Exploring an antibody interface with Enterocin A immunity protein

The target is Enterocin A immunity protein from Enterococcus: MGNAAEEKVLLLLQGIEENLAKEATATKVYSILKSAIIELSAPKIHGLQFKALLHDLLQKINIEIGLNGLKLDDDSQNKWNELEALYFEGLGSWAKSTTLARVLGSQQ

The starting binder is an antibody Fv: VH: EVQLVESGGGLVQPGGSLRLSCAASGFNLYDRGLHWVRQAPGKGLEWVASIIPKFGLKYYADSVKGRFTISADTSKNTAYLQMNSLRAEDTAVYYCARLVVYDPDSDREKSYWGQGTLVTVSS VL: DIQMTQSPSSLSASVGDRVTITCRASQSILSDLAWYQQKPGKAPKLLIYSASRLKSGVPSRFSGSRSGTDFTLTISSLQPEDFATYYCQQYWELPYTFGQGTKVEIK

A model of the two together, with the target as the first chain:
């Protein structure tokens, strides 16, 4: 239960959920996020299972951003960016160019 | 104004290869991905592949996985579909498209399609 | 994968007729369904998104509705320019999938 990175991920997701709850028309993305928070918060979900569920969520939301035109508000986008950084750092990632370049740039 | 222009179609023998291009304008391909959708003669529409360059994400239909490769050159705002090991059933008009996309300027969903490029796989 | 079962595959109708086309999704897609119109030799054109929302510039005789996983496109009074093939498409999750199409022909 005490993985600090997992707790930080949940706090970031809950902040984004709160922002989306104020938007009357964000039904699909709010529903995806709410379901993911419930799954990630389950008492037995840690480590590899947590990372797998988070990966699925990242993929779903990034599809909505890249292909369907989802635009998060600035606060939510900042939280999303931080969450992606936590995910790729935690997985020893050979991640794609944008996120990997940002992570590698901050290490230099 | 969003525009998508396909090119590179033609006649090719089974087992051959062909590269399609989709020149995009009116949006930044790096931030906003696109799809390839095909339509065999007299048949319905089939999603083929998608790319999201910003996130390095690529997706393929099972019917083309391992044979087709989607890519982008964001400096040219152009996407590509490399088609290898072509089969007769790949014969189709290939469209590049942005399917249902929210446009914040109009607060409306829009769809953008090129006019298509014909690929014929025949002996 | 989400299968979209569209019916009928074709229909014949006269100008002024009410036309109804249906799609069923094999699983829940909420309201992430679009309707396209396609004329011969042309790319598809978006008519309806989010199951029931009319794209700007599309005539009000077109409407869409959802009941669970069943979706309907209605043309209330068919016009000569409406003779075309119509497709539904789910965009809930990849792979995005289309219905088989409904060809609307002049009677």
């Amino acid at each position: 239960m005490g993985n600090a990175a997992e707790e930080k991920v949940l706090l970031l997701l809950q902040g984004i959920e709160e922002n989306l709850a104020k938007e009357a028309t964000a039904t699909k993305v709010y529903s995806i996020l709410k379901s993911a928070i419930i799954e990630l918060s389950a008492p037995k979900i840690h480590g590899l299972q947590f990372k797998a569920l988070l990966h699925d969520l990242l993929q779903k939301i990034n599809i909505e951003i890249g292909l369907n035109g989802l635009k998060l508000d600035d606060d939510s986008q900042n939280k999303w960016n931080e969450l992606e950084a936590l995910y790729f750092e935690g997985l020893g990632s050979w991640a794609k160019s944008t996120t990997l370049a940002r992570v590698l740039g901050s290490q230099q | 104004e969003v525009q998508l222009v396909e090119s590179g179609g033609g006649l090719v023998q089974p087992g051959g290869s062909l590269r399609l291009s989709c020149a995009a304008s009116g949006f930044n391909l790096y931030d906003r991905g696109l799809h390839w959708v095909r339509q065999a003669p007299g048949k319905g529409l089939e999603w083929v592949a998608s790319i999201i360059p910003k996130f390095g994400l690529k997706y393929y239909a099972d019917s083309v996985k391992g044979r087709f490769t989607i890519s982008a050159d964001t400096s040219k705002n152009t996407a590509y579909l490399q088609m290898n090991s072509l089969r007769a059933e790949d014969t189709a008009v290939y469209y590049c498209a942005r399917l249902v996309v929210y446009d914040p300027d109009s607060d409306r969903e829009k769809s953008y399609w090129g006019q298509g490029t014909l690929v014929t796989v025949s002996s | 994968d989400i299968q979209m079962t569209q019916s009928p595959s074709s229909l014949s109708a006269s100008v002024g007729d009410r036309v109804t086309i249906t799609c069923r999704a094999s699983q829940s897609i909420l309201s992430d369904l679009a309707w396209y119109q396609q004329k011969p030799g042309k790319a598809p054109k978006l008519l309806i998104y989010s199951a029931s929302r009319l794209k700007s510039g599309v005539p009000s005789r077109f409407s869409g509705s959802r009941s669970g996983t069943d979706f309907t496109l209605t043309i209330s009074s068919l016009q000569p320019e409406d003779f075309a093939t119509y497709y539904c498409q789910q965009y809930w999750e990849l792979p995005y999938t289309f219905g088989q199409g409904t060809k609307v022909e002049i009677k």

Binder residues carry H: for the heavy chain or L: for the light chain, and unprefixed residues belong to the target. Numbering is sequential along each chain rather than following an antibody scheme. Every structure and every change in binding here comes from computation, not experiment.

The site comprises a helical stretch from Q59 to N68, the loop residue G69 just beyond it, and K28 on another helix. At the start, the heavy chain covers I63, G66 and L67 and forms hydrogen bonds with Q59, I65, G66 and N68. The light chain gathers around K28 and also reaches I63 and N68. Each mutant is compared with the parent sequence, meaning the best design up to that point.

1. Q: What does H:L57→Y do in CDR-H2? A: Predicted binding is stronger. The leucine only grazes N62, whereas the tyrosine lies against Q59, N62 and I63. Its broad ring probably covers helix surface that leucine cannot reach. Although nearby H:F55 loses its contact with I65, this mutant becomes the parent sequence.

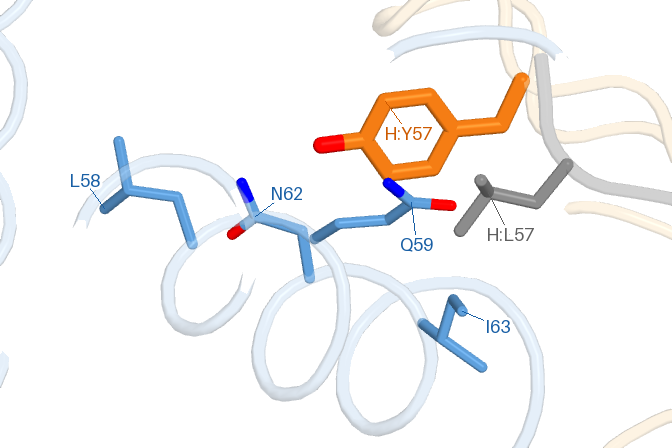
H:L57→Y beside L58, Q59, N62 and I63, with the old side chain in gray, the new one in orange and target residues in blue. The close-ups each come from a single predicted structure, whose polar contacts are dashed; the text follows the consensus of the predictions, so the two can differ.

2. Q: How does H:I52→Y + H:F55→Y, in the same loop, compare? A: It is a far poorer predicted binder. In the parent sequence, H:I52 nestles against I63, G66 and L67, and H:F55 rests on N62. The mutant cannot be placed reliably on the target. A bulky ring at H:52 may crowd the helix, or the added hydroxyl at H:55 may fit badly, but the two effects cannot be separated.

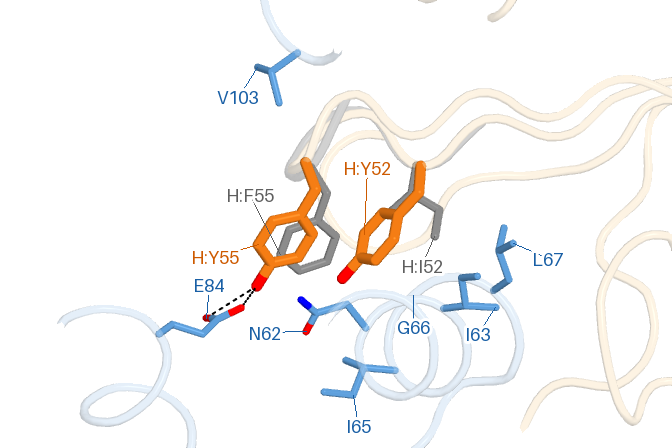
H:I52→Y + H:F55→Y, with target residues including N62, I63, G66 and L67.

3. Q: What about H:I51→S, one position earlier? A: Predicted binding is essentially unchanged. Isoleucine and serine both make only glancing contact with L67, so this side chain seems to contribute little to the interface. The parent sequence stays.

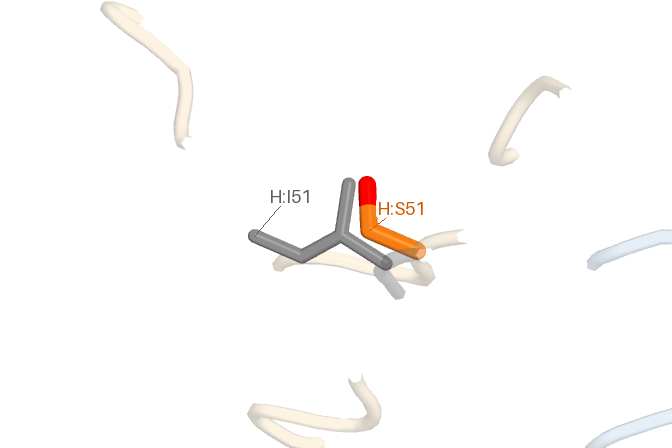
H:I51→S, with no target residue near enough to draw.

4. Q: What happens with H:Y57→R? A: Predicted binding is much weaker. The tyrosine's packing on Q59, N62 and I63 is given up, and no dependable model of the complex emerges. Arginine is long enough to reach, but a flexible, charged side chain is probably a poor substitute for a ring on this uncharged patch.

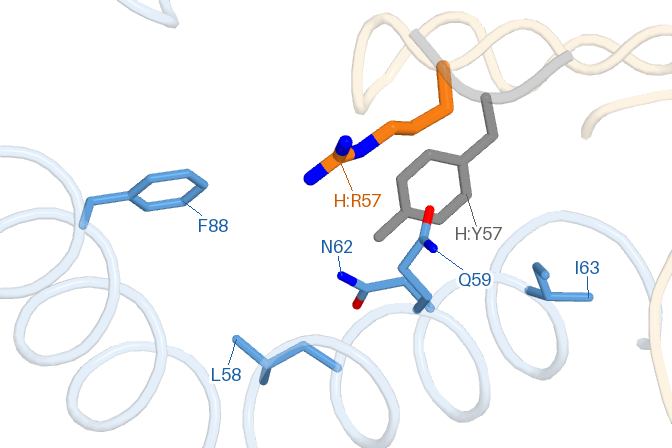
H:Y57→R near L58, Q59, N62, I63 and F88.

5. Q: How does H:G33→N in CDR-H1 fare? A: The mutant is a much poorer predicted binder. The glycine forms a backbone-to-backbone hydrogen bond with G66, and with asparagine the binding geometry becomes uncertain. Two glycines can approach very closely because neither has a side chain, so the likely explanation is lack of room.

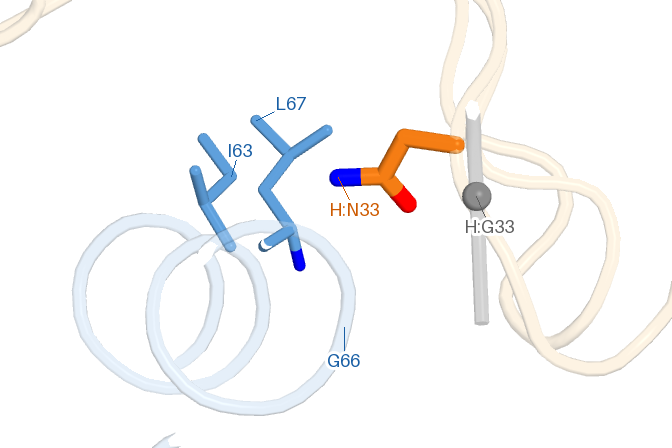
H:G33→N alongside I63, G66 and L67.

6. Q: What is the effect of H:Y57→T? A: Predicted binding is weaker. Threonine keeps no consistent contact with the target, whereas tyrosine spans Q59, N62 and I63. Taken with leucine and arginine, this suggests that the position benefits from a broad, flat side chain, and that a hydroxyl alone is not enough.

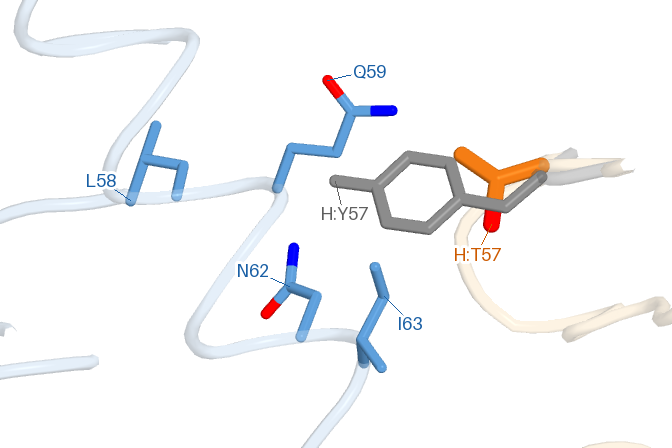
H:Y57→T with L58, Q59, N62 and I63.

7. Q: Turning to CDR-H3, what follows from H:Y102→I? A: Predicted binding stays about level. Isoleucine still rests on G69, although the backbone hydrogen bond to N68 drops out. Neither that bond nor an aromatic ring appears essential here, and the parent sequence is retained.

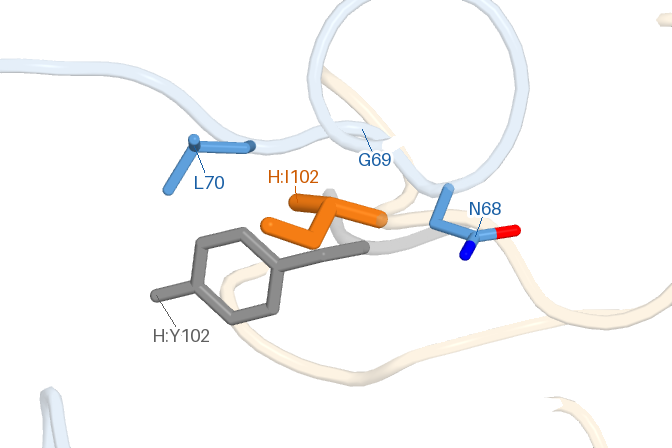
H:Y102→I next to N68, G69 and L70.

8. Q: What does H:S50→L do at the start of CDR-H2? A: It makes predicted binding far weaker. In the parent sequence the serine just brushes L67, and the leucine mutant has no trustworthy placement. Pairing two leucines is often favorable, but here the larger side chain may take up space that L67 or neighboring binder residues need.

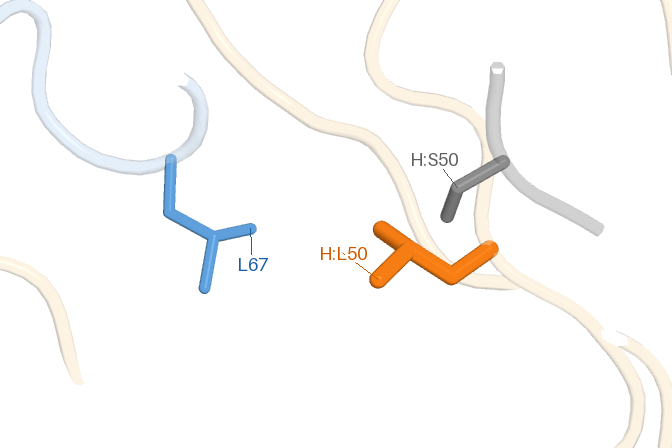
H:S50→L and the target's L67.

9. Q: On the light chain, how does L:E93→Y in CDR-L3 turn out? A: The result is a poorer predicted binder. The glutamate lightly touches K28, while the tyrosine lightly touches K60 instead. Elsewhere, H:V101 gains a backbone hydrogen bond with N68, H:Y102 meets V29, and L:D32 packs against K28. These gains do not explain the decline, which may reflect the loss of a negative charge near the lysines.

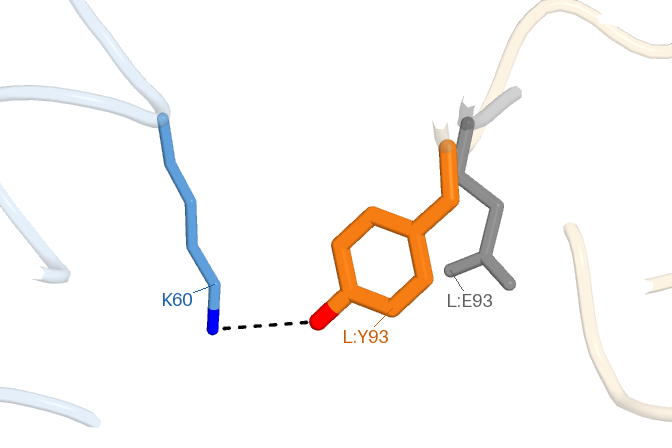
L:E93→Y beside K60.

10. Q: What comes of L:D32→G in CDR-L1? A: Predicted binding weakens. The aspartate forms a salt bridge with K28, and glycine has no lasting contact with the target. Removing the carboxylate probably costs the attraction that helps hold the light chain against this lysine.

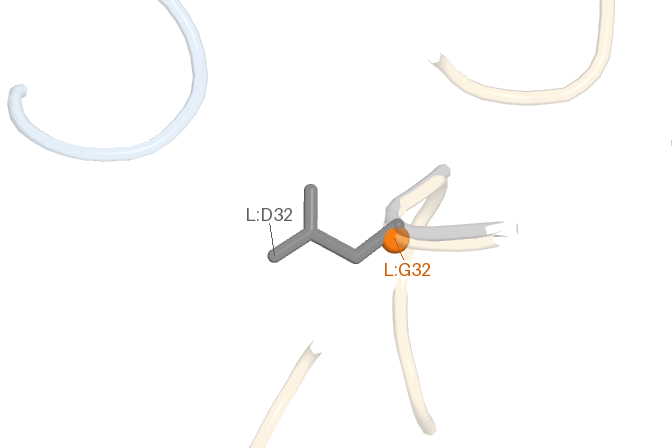
L:D32→G, with the old binder overlaid on the new pose and no target residue close enough to show.

11. Q: How does the pair H:G33→K + H:F55→V perform? A: Predicted binding is far weaker. The mutations replace the glycine bonded to G66 and the ring resting on N62, and the resulting complex cannot be modelled with confidence. The earlier asparagine result makes crowding at H:33 a plausible cause, though the valine's share is unknown.

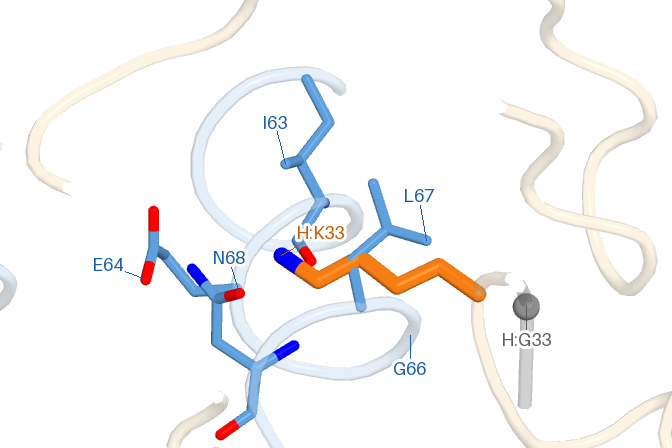
H:G33→K, with the mutant overlaid on the earlier design's pose, near I63, E64, G66, L67 and N68.

12. Q: And H:G33→K + H:R98→H, which spans CDR-H1 and CDR-H3? A: This too is a far poorer predicted binder, with no reliable docked arrangement. Both original residues meet G66, the glycine through its backbone hydrogen bond and the arginine only marginally. The histidine is not tested alone, but every mutant that puts a side chain at H:33 fares badly, consistent with a tight fit there.

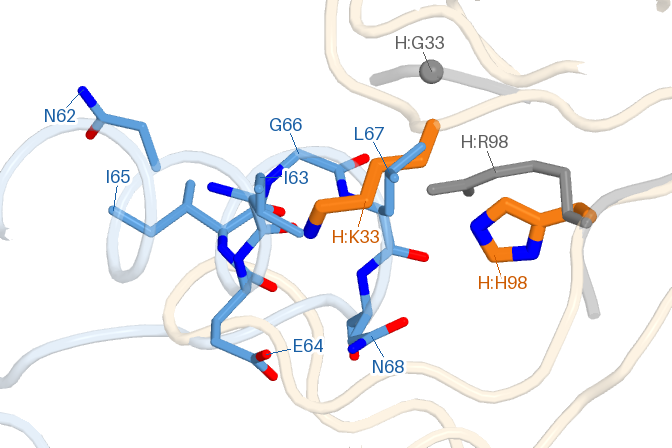
H:G33→K + H:R98→H, with the mutant overlaid on the earlier design's pose, along target residues N62 to N68.

13. Q: What happens when the chains change together in H:Y59→W + L:Y91→E? A: Predicted binding is weaker. Tryptophan preserves the packing on I63 but loses the tyrosine's hydrogen bond to Q59. At L:91, the backbone hydrogen bond with K28 survives, yet the new glutamate forms no salt bridge with it. The missing bond to Q59 may matter, as may exchanging the L:91 ring for a charge.

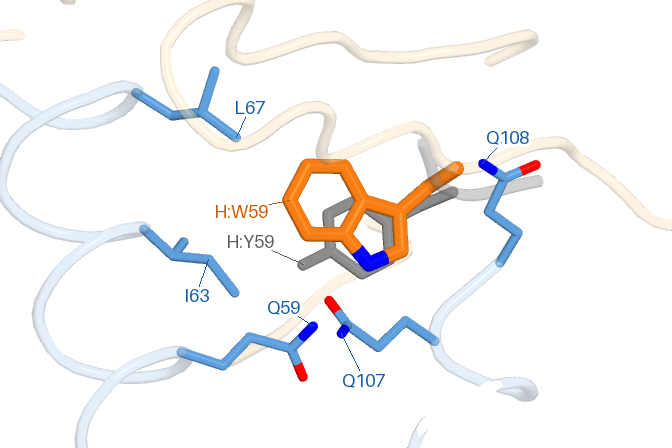
H:Y59→W with Q59, I63, L67, Q107 and Q108.

14. Q: What does H:Y59→P do by itself? A: It yields a poorer predicted binder. Both the hydrogen bond to Q59 and the packing on I63 disappear, and new packing between L:D32 and K28 does not compensate. Proline may also strain the backbone. Both replacements at H:59 lose the bond to Q59, which suggests that tyrosine's combination of ring and hydroxyl suits this spot.

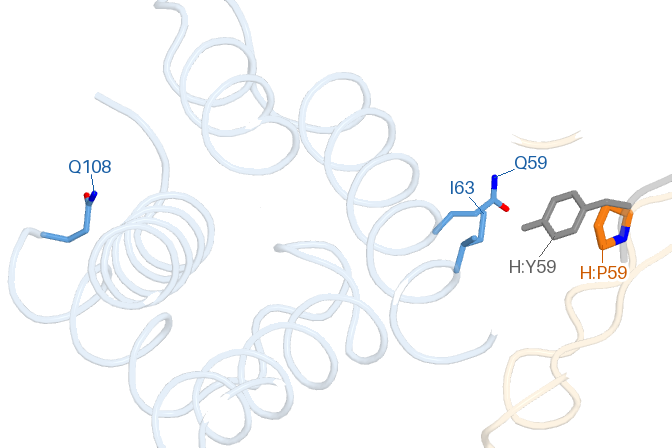
H:Y59→P near Q59, I63 and Q108.

15. Q: How does H:Y102→F compare? A: There is no appreciable change in predicted binding. Phenylalanine keeps the backbone hydrogen bond with N68 but no longer packs on G69, the reverse of what isoleucine does. The position seems tolerant of different hydrophobic side chains, and the parent sequence keeps its tyrosine.

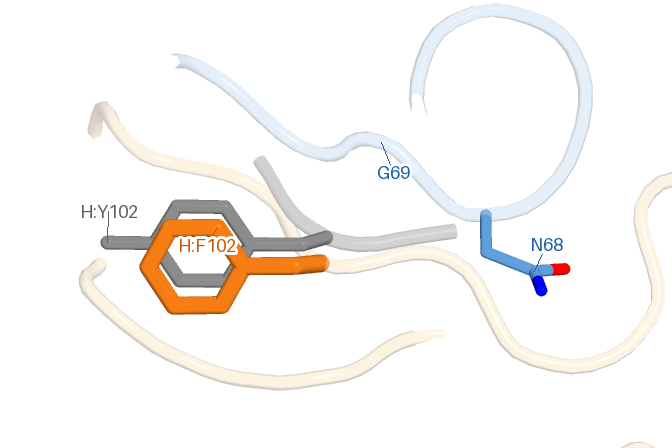
H:Y102→F beside N68 and G69.

16. Q: What is the effect of L:S31→N + L:W92→Y, in CDR-L1 and CDR-L3? A: The mutant is a better predicted binder. Neither serine nor asparagine at L:31 makes sustained contact with the target. Tyrosine at L:92, like tryptophan, packs on K28 and bonds to it through the backbone. What changes is that L:L30 and L:D32 now pack on K28 too. The loops may settle more snugly around the lysine, though neither mutation can be credited alone. Both are carried forward.

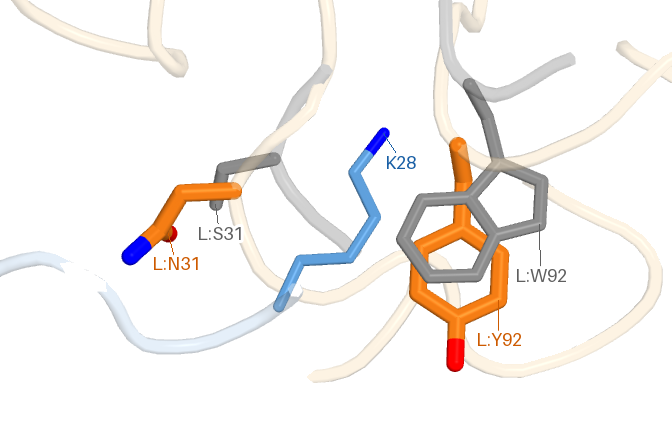
L:S31→N + L:W92→Y and the target's K28.

The best design overall carries H:L57→Y + L:S31→N + L:W92→Y. Its predicted binding is much stronger than that of the starting antibody, although confidence in the modelled interface is only moderate.

Its sequence is: VH: EVQLVESGGGLVQPGGSLRLSCAASGFNLYDRGLHWVRQAPGKGLEWVASIIPKFGYKYYADSVKGRFTISADTSKNTAYLQMNSLRAEDTAVYYCARLVVYDPDSDREKSYWGQGTLVTVSS VL: DIQMTQSPSSLSASVGDRVTITCRASQSILNDLAWYQQKPGKAPKLLIYSASRLKSGVPSRFSGSRSGTDFTLTISSLQPEDFATYYCQQYYELPYTFGQGTKVEIK

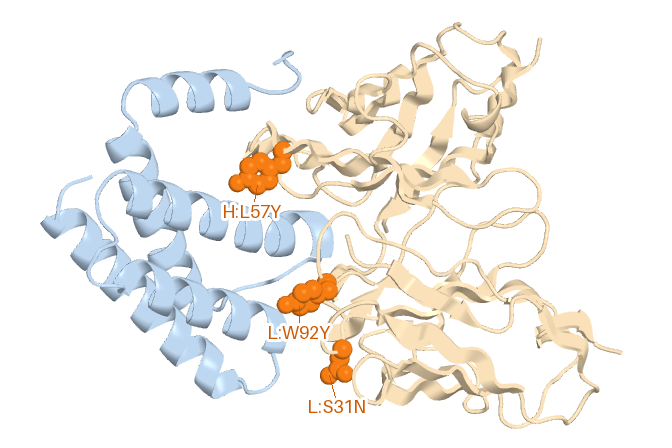
The whole final complex, with the target in pale blue, the binder in pale orange and side chains that differ from the start as orange spheres.

What does this target want from a binder? Along the helix bearing Q59, N62 and I63, the predictions favor tyrosine at H:57 for broad packing and tyrosine at H:59 for packing plus a hydrogen bond. Around G66 and L67 they favor a close fit, with glycine at H:33 and a small residue such as serine at H:50. H:I52 and H:F55 are best retained, though they are only changed in combinations.

At K28, the predictions favor the salt bridge from L:D32, a glutamate nearby at L:93, and packing from L:L30 and L:Y92, with the latter introduced alongside L:N31. H:51 and H:102 offer some freedom. The changes to avoid are added bulk near G66 and L67, short or charged replacements for H:Y57, loss of the hydrogen bond to Q59, and removal of the acidic residues near K28.